Side-chain requirements of a minibinder directed at a plasmid stabilization protein

The target was a plasmid stabilization protein from Chitinophagaceae, with the sequence: MGFQVLIKQEAHEDALAAYNYYEEKQAGLGERFLESLLNRYRQLSENPMANGFIAEDPLGVLRDVRLKRYPYVVVYEIIDQEVIVYAVHNTYRNPQNKLRKV

The starting design was a minibinder of 94 residues, with the sequence: MKKDFYIRLKNIDELNPIAFFLILLLSKALSKVKDEEKGEEVVKEIEKVEPGTDPEKKYREVIKKMNLSKEESEKLVEEFRKELKKFKKSMKNQ

A model of the two together, with the target as the first chain:
Amino acid sequence: MGFQVLIKQEAHEDALAAYNYYEEKQAGLGERFLESLLNRYRQLSENPMANGFIAEDPLGVLRDVRLKRYPYVVVYEIIDQEVIVYAVHNTYRNPQNKLRKV
Amino acid sequence: MKKDFYIRLKNIDELNPIAFFLILLLSKALSKVKDEEKGEEVVKEIEKVEPGTDPEKKYREVIKKMNLSKEESEKLVEEFRKELKKFKKSMKNQ
Repeated sequence: MGFQVLIKQEAHEDALAAYNYYEEKQAGLGERFLESLLNRYRQLSENPMANGFIAEDPLGVLRDVRLKRYPYVVVYEIIDQEVIVYAVHNTYRNPQNKLRKV
Repeated sequence: MKKDFYIRLKNIDELNPIAFFLILLLSKALSKVKDEEKGEEVVKEIEKVEPGTDPEKKYREVIKKMNLSKEESEKLVEEFRKELKKFKKSMKNQ
């Protein structure tokens, strides 16, 4: 029994922007970024509870998981048997952008 | 309800990188689909894309299903062409 992964449009846009950034730095890096991201989404579908909560989240519900070899985190919440991905956040940028907008 | 559009990844274990890339490109267009079930149908079609598929042809088929205005459709196709050029560069071995 796995979790259904739902990606908020803004998180898809984050991922596309990151892809374009890495591809501009070196051909092929964007594809490797997408592979790393997809692997994390797969892990979330299997065991999203393995990752901890974001200390800065005032609602105490958001978790994150870091991509392998990239300074990005996937920000998500578990609701029932669904994983809601809110952002793919660059850890070098303002950490307040990790929090979902209300 | 207004701005919170979610894309459901149903076959995540079998999703190939090209299909995932197309879903990323279509994310903005998918947000304009008022019928959530139609949006999910579109994602299902993209998830089945084979590596040899013409991505521009597939993208145009998908955009046609979204019932967007002519201006919105043309803008999305132009945006797609820019991103496709970048994607073709990434497929070159350097």

The site comprised a target strand, Gln4 to Lys8, and a neighbouring helical surface bearing His12, Leu16, Tyr19, Leu34, Leu37, Leu38 and Tyr41. The binder paired its first strand with that of the target and laid its first helix across the helical surface. The intervening loop passed target Arg42 and Glu46, while the binder's fourth helix lay beside target Asn20, Glu23 and Glu24. All structures and binding effects described here were computed, and experiments would be needed to confirm them. Each mutant was made from, and compared with, the current lead, initially the starting design. Mutations always refer to the binder.

The Ser90→Ala mutant was predicted to bind the target about as well as the current lead. In the fourth helix, alanine rested against target Glu23 as serine had, suggesting that the hydroxyl contributed little. New contacts from binder Pro17 to target Glu35 and binder Ser27 to target Gln9 brought no evident benefit, and the mutation was not retained.

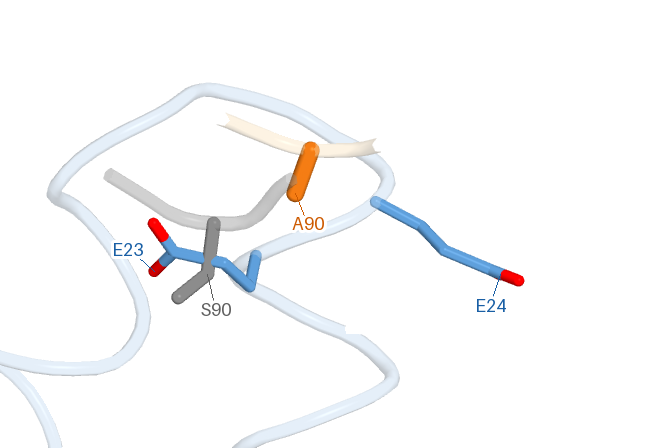
Ser90→Ala beside target Glu23 and Glu24, with the old binder laid onto the new pose, the old side chain gray, the new one orange and target residues blue. The close-ups each come from a single predicted structure, whose polar contacts are dashed; some don't hold up in repeat predictions, and the text doesn't count them.

After Arg8→Lys, Asp13→Lys and Ser90→Ala, the computed affinity was essentially the same. On the binder strand, Lys8 still touched target Leu6 but lost arginine's contact with Gln4 and its salt bridge to Glu82. In the loop, Lys13 formed a salt bridge with target Glu46, while Ala90 lay against target Ala27. A loss and a gain may have cancelled, and the current lead stood.

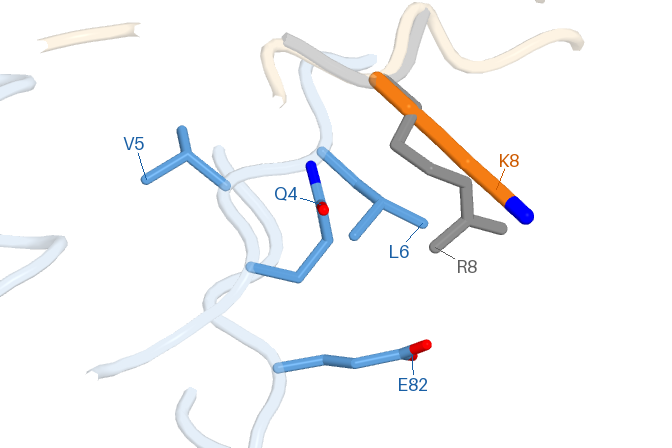
Arg8→Lys with target Gln4, Val5, Leu6 and Glu82.

The predicted consequence of Phe21→Tyr, Lys28→Arg and Ser31→Phe, all in the first helix, was weakened binding. Tyr21 kept the contacts with target Tyr19 and Leu34, and Arg28 gained a salt bridge to target Glu13. However, Phe31 could not reproduce serine's hydrogen bond to target Gln9, which also lost its backbone bond to binder Phe5. These losses may have outweighed the new ion pair, although no single mutation could be blamed.

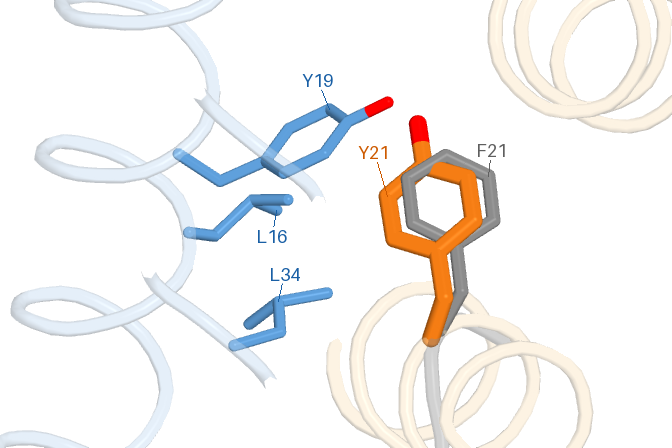
Phe21→Tyr with target Leu16, Tyr19 and Leu34.

The mutant combining Arg8→Asn, Phe20→Ile and Leu24→Thr was expected to bind far less avidly than the current lead. It could not be placed reliably on the target, so only the original contacts could be examined. Arg8 had paired with target Glu82, Phe20 had covered a hydrophobic patch, and Leu24 had met target His12, Ala15 and Leu34. Shortening all three plausibly undermined the strand and helix contacts together.

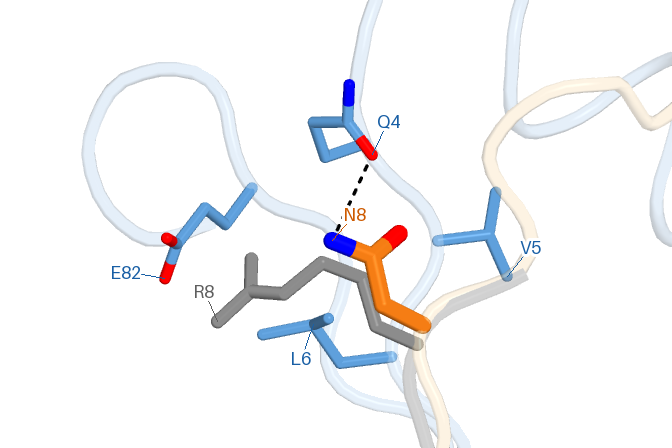
Arg8→Asn with target Gln4, Val5, Leu6 and Glu82.

After Glu83→Gln, the modelled affinity was about unchanged. This fourth-helix glutamate had hydrogen bonded to target Asn20, whereas glutamine only grazed Tyr19 and Asn20. The bond was perhaps worth little, as is common where water competes, or was offset by a new one between binder Gln94 and target Glu31. Glu83 was kept.

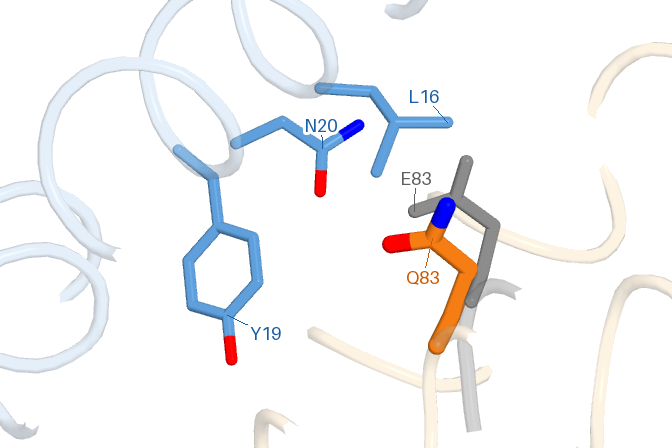
Glu83→Gln with target Leu16, Tyr19 and Asn20.

The computed effect of Arg8→Ile was weaker binding, and no dependable bound structure emerged. Isoleucine generally suits a strand, but it has neither the reach nor the charge with which arginine lay along target Gln4 and Leu6 and engaged Glu82. Strand preference alone therefore seemed insufficient here.

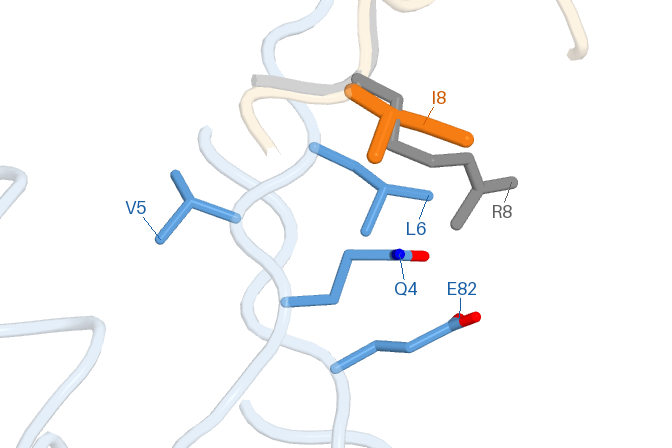
Arg8→Ile with target Gln4, Val5, Leu6 and Glu82.

The Phe20→Ile mutant was predicted to bind less avidly than the current lead. From the first helix, phenylalanine had spanned target Leu34, Leu37, Leu38 and Tyr41. The mutant's placement was uncertain, but a smaller, β-branched side chain would probably cover this broad patch less fully and suit the helix less well, despite remaining hydrophobic.

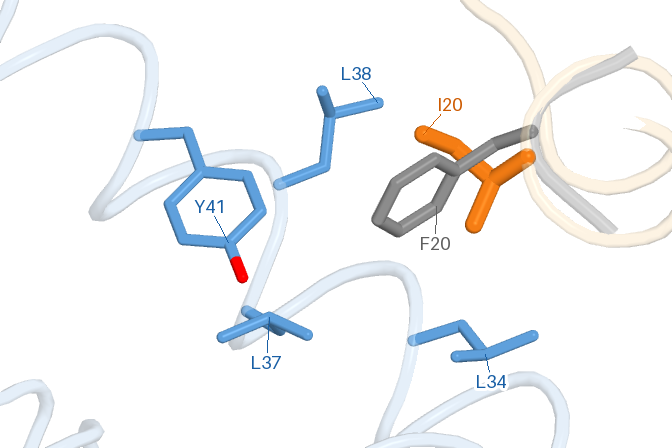
Phe20→Ile with target Leu34, Leu37, Leu38 and Tyr41.

After Asp13→Lys alone, the predicted affinity was much higher. Aspartate had held a negative charge close to target Glu46, whereas lysine settled against that residue with a complementary charge. No salt bridge was evident in this model, so relief of repulsion was the simplest interpretation. The first helix also gained contacts, from Ser27 and Leu30 to target Gln9 and from Lys28 to target Leu16. This mutant became the current lead.

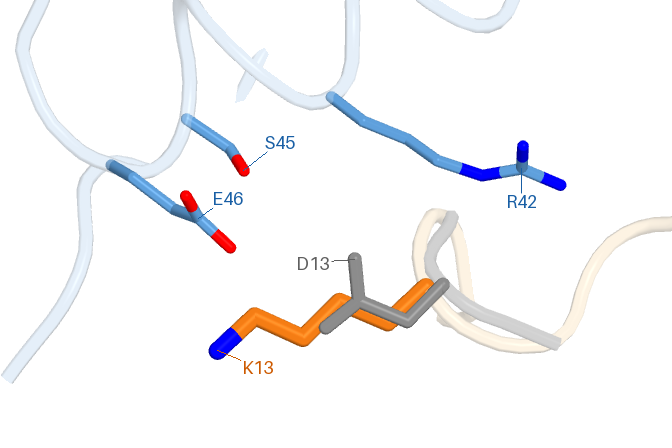
Asp13→Lys with target Arg42, Ser45 and Glu46.

The modelled consequence of Arg8→Lys in this background was greatly weakened binding. Lysine conserved the charge and the contact with target Leu6, but engaged neither Gln4 nor Glu82, and nearby binder Leu9 lost target Tyr41. Arginine's longer reach and broad guanidinium group apparently mattered. The result also supported the view that this mutation had masked the benefit of Lys13 in the earlier triple mutant.

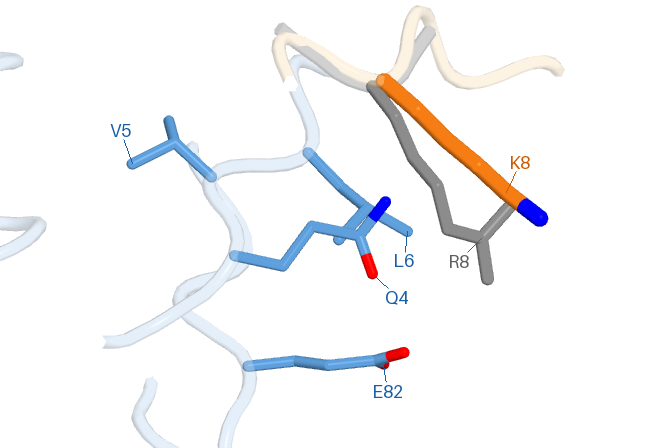
Arg8→Lys with target Gln4, Val5, Leu6 and Glu82.

The Ile7→Asn mutant was expected to bind far less avidly than the current lead, and its bound arrangement was unresolved. Binder Ile7 had paired through its backbone with target Ile7 while its side chain met target His12. Asparagine is polar and a poorer strand former, so it may have compromised both roles.

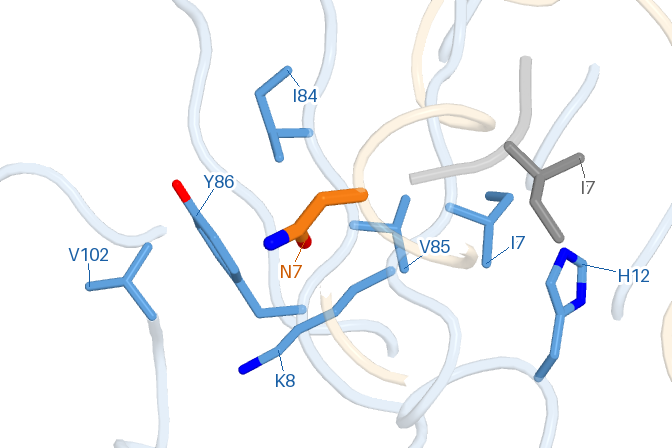
Ile7→Asn, laid onto the earlier design's pose, with target residues including Ile7, Lys8 and His12.

After Ser27→Tyr, Leu30→Asn and Ser90→Tyr, the computed affinity was lower. Tyr90 reached target Glu31 and Arg32 and hydrogen bonded to Glu35, replacing serine's bond to Glu23. In the first helix, Tyr27 kept target His12, but both it and Asn30 lost their hold on target Gln9, as did binder Phe5. The added peripheral contacts seemingly failed to compensate, although the individual effects were not separable.

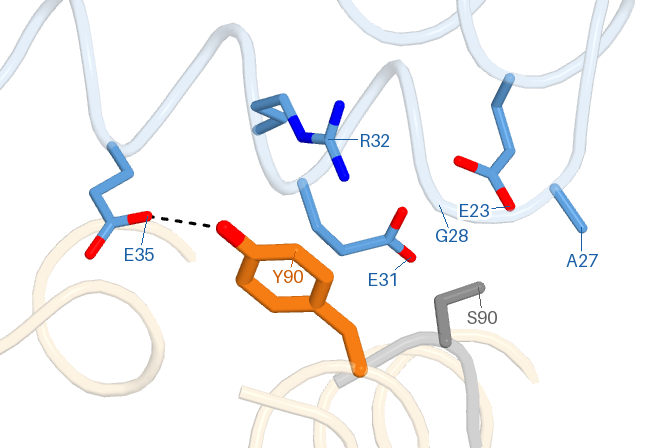
Ser90→Tyr with target residues including Glu23, Glu31, Arg32 and Glu35.

The predicted result of Leu9→Tyr was a large loss of binding. Just beyond the binder strand, leucine had nestled against target Ile7 and Tyr41. Tyrosine preserved the Ile7 contact and the backbone pairing with target Val5, but left Tyr41 and hydrogen bonded to His12. Binder Ile12 also disengaged from target Arg42, suggesting that the larger ring disturbed the loop.

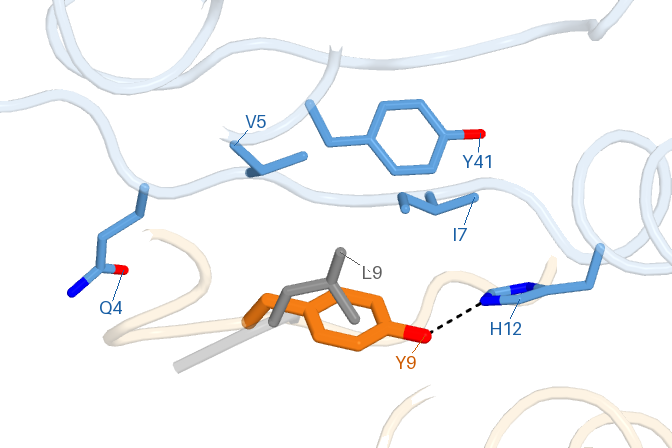
Leu9→Tyr with target Gln4, Val5, Ile7, His12 and Tyr41.

The Leu30→Asp mutant was computed to bind much less avidly than the current lead and yielded no trustworthy complex. Leucine had contacted only target Gln9, which hardly explained so large an effect. Aspartate is charged and a poor helix former, so it may have destabilized the binder's first helix.

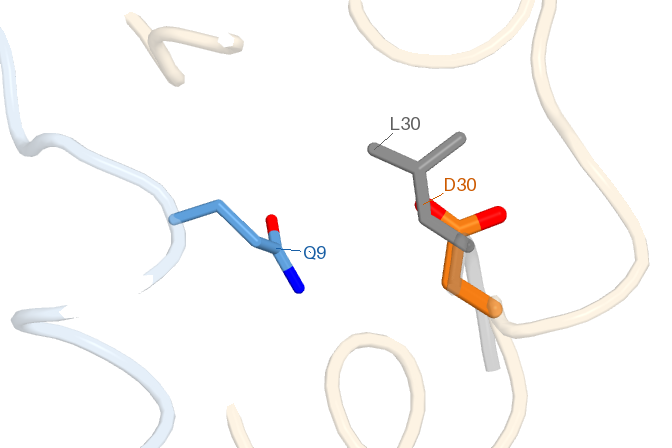
Leu30→Asp with target Gln9.

After Ile7→Tyr, the modelled affinity was far lower. The backbone pairing with target Ile7 and the contact with His12 survived, and tyrosine added a hydrogen bond to Gln9. However, binder Leu15, Lys28 and Leu30 lost target Leu38, Leu16 and Gln9, respectively, and binder Asp4 approached the like-charged target Glu10. The ring appeared to be accommodated at the expense of the wider fit.

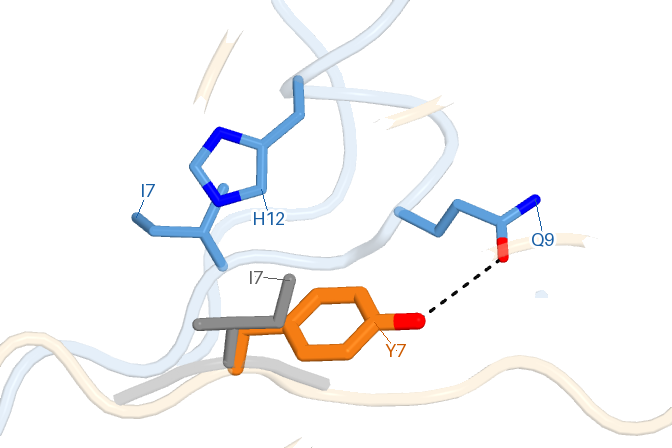
Ile7→Tyr with target Ile7, Gln9 and His12.

The predicted consequence of Tyr6→Glu, Arg8→Lys and Pro17→Leu was strengthened binding. On the strand, Tyr6 had rested on target Lys8 and Ile84, whereas Glu6 touched target Leu6 and formed a salt bridge with target Lys8. In the first helix, Pro17 had scarcely reached target Glu31, whereas Leu17 lay against Glu31, Leu34 and Glu35. Binder Lys8 contacted target Gln4 and Leu6 without the bridge to Glu82, and binder Asp4 gained hydrogen bonds to target Lys8, Gln9 and Glu10. Since Arg8→Lys alone had been unfavourable, the gain probably arose from one or both of its companions. All three mutations were carried into the current lead.

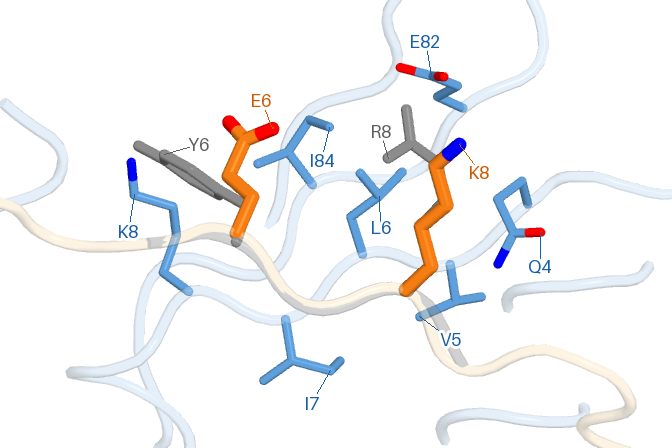
Tyr6→Glu and Arg8→Lys with target residues including Gln4, Leu6, Lys8, Glu82 and Ile84.

The Ser27→Asn mutant was expected to bind much as the current lead did. Asparagine stayed against target His12 and hydrogen bonded to the backbone of Gln9, while binder Ser31 lost its bonds to target Gln9 and Glu13. This looked like a redistribution of polar contacts without net benefit, and Ser27 was retained.

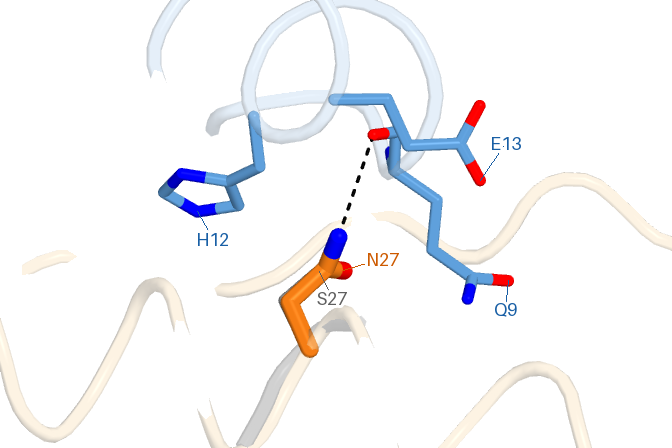
Ser27→Asn with target Gln9, His12 and Glu13.

After Ile7→Arg, the predicted affinity was much lower, and the binder could not be positioned with confidence. A long, charged side chain had replaced the compact one beside target Ile7 and His12. Together with the asparagine and tyrosine mutants, this implied that the position was sensitive to both shape and polarity.

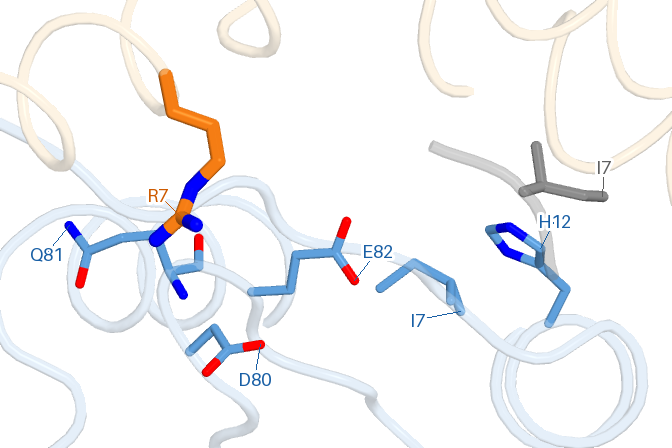
Ile7→Arg, laid onto the earlier design's pose, with target Ile7, His12, Asp80, Gln81 and Glu82.

The computed effect of Leu9→Trp, Met91→Lys and Gln94→Glu was greatly weakened binding. Trp9 kept target Val5 and Ile7 but lost Tyr41 and the backbone hydrogen bond to Gln4. Binder Ile7 also left target His12, although binder Lys8 gained a salt bridge to target Glu82. Near the binder's C terminus, Lys91 touched target Glu31 as methionine had, and Glu94 lost only marginal contacts. The resemblance to Leu9→Tyr pointed to excess bulk at position 9, but tryptophan was not tested alone.

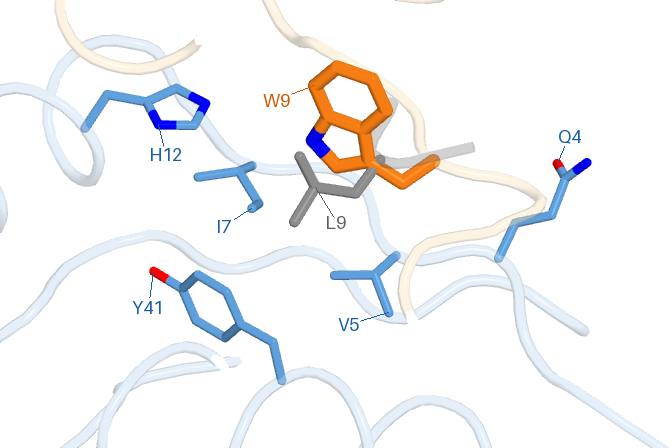
Leu9→Trp with target Gln4, Val5, Ile7, His12 and Tyr41.

The best design overall carried Tyr6→Glu, Arg8→Lys, Asp13→Lys and Pro17→Leu. Its interface was modelled with confidence, and it was predicted to bind far better than the starting design. Its sequence was: MKKDFEIKLKNIKELNLIAFFLILLLSKALSKVKDEEKGEEVVKEIEKVEPGTDPEKKYREVIKKMNLSKEESEKLVEEFRKELKKFKKSMKNQ

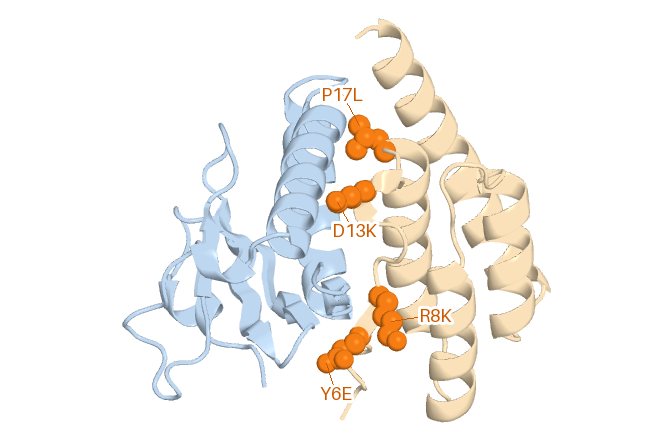
The whole final complex, with the target pale blue, the binder pale orange and side chains that differ from the start as orange spheres.

Taken together, the predictions favoured a binder that paired with the target strand and presented aliphatic Ile7 and Leu9 towards target Ile7, His12 and Tyr41. In the first helix, they favoured aromatic Phe20 over the target's leucine-rich patch, and leucine at position 30. Charge complementarity was clearest at position 13, where lysine was much preferred to aspartate opposite target Glu46. Arginine was preferred at position 8 in single mutants, although lysine was accommodated alongside Glu6, facing target Lys8, and Leu17, reaching target Leu34. Conservative changes at binder positions 27, 83 and 90 made little difference. The predictions argued against polar or bulky residues at position 7, large rings at position 9, isoleucine at positions 8 and 20, aspartate at positions 13 and 30, and new polar contacts gained at the cost of existing packing.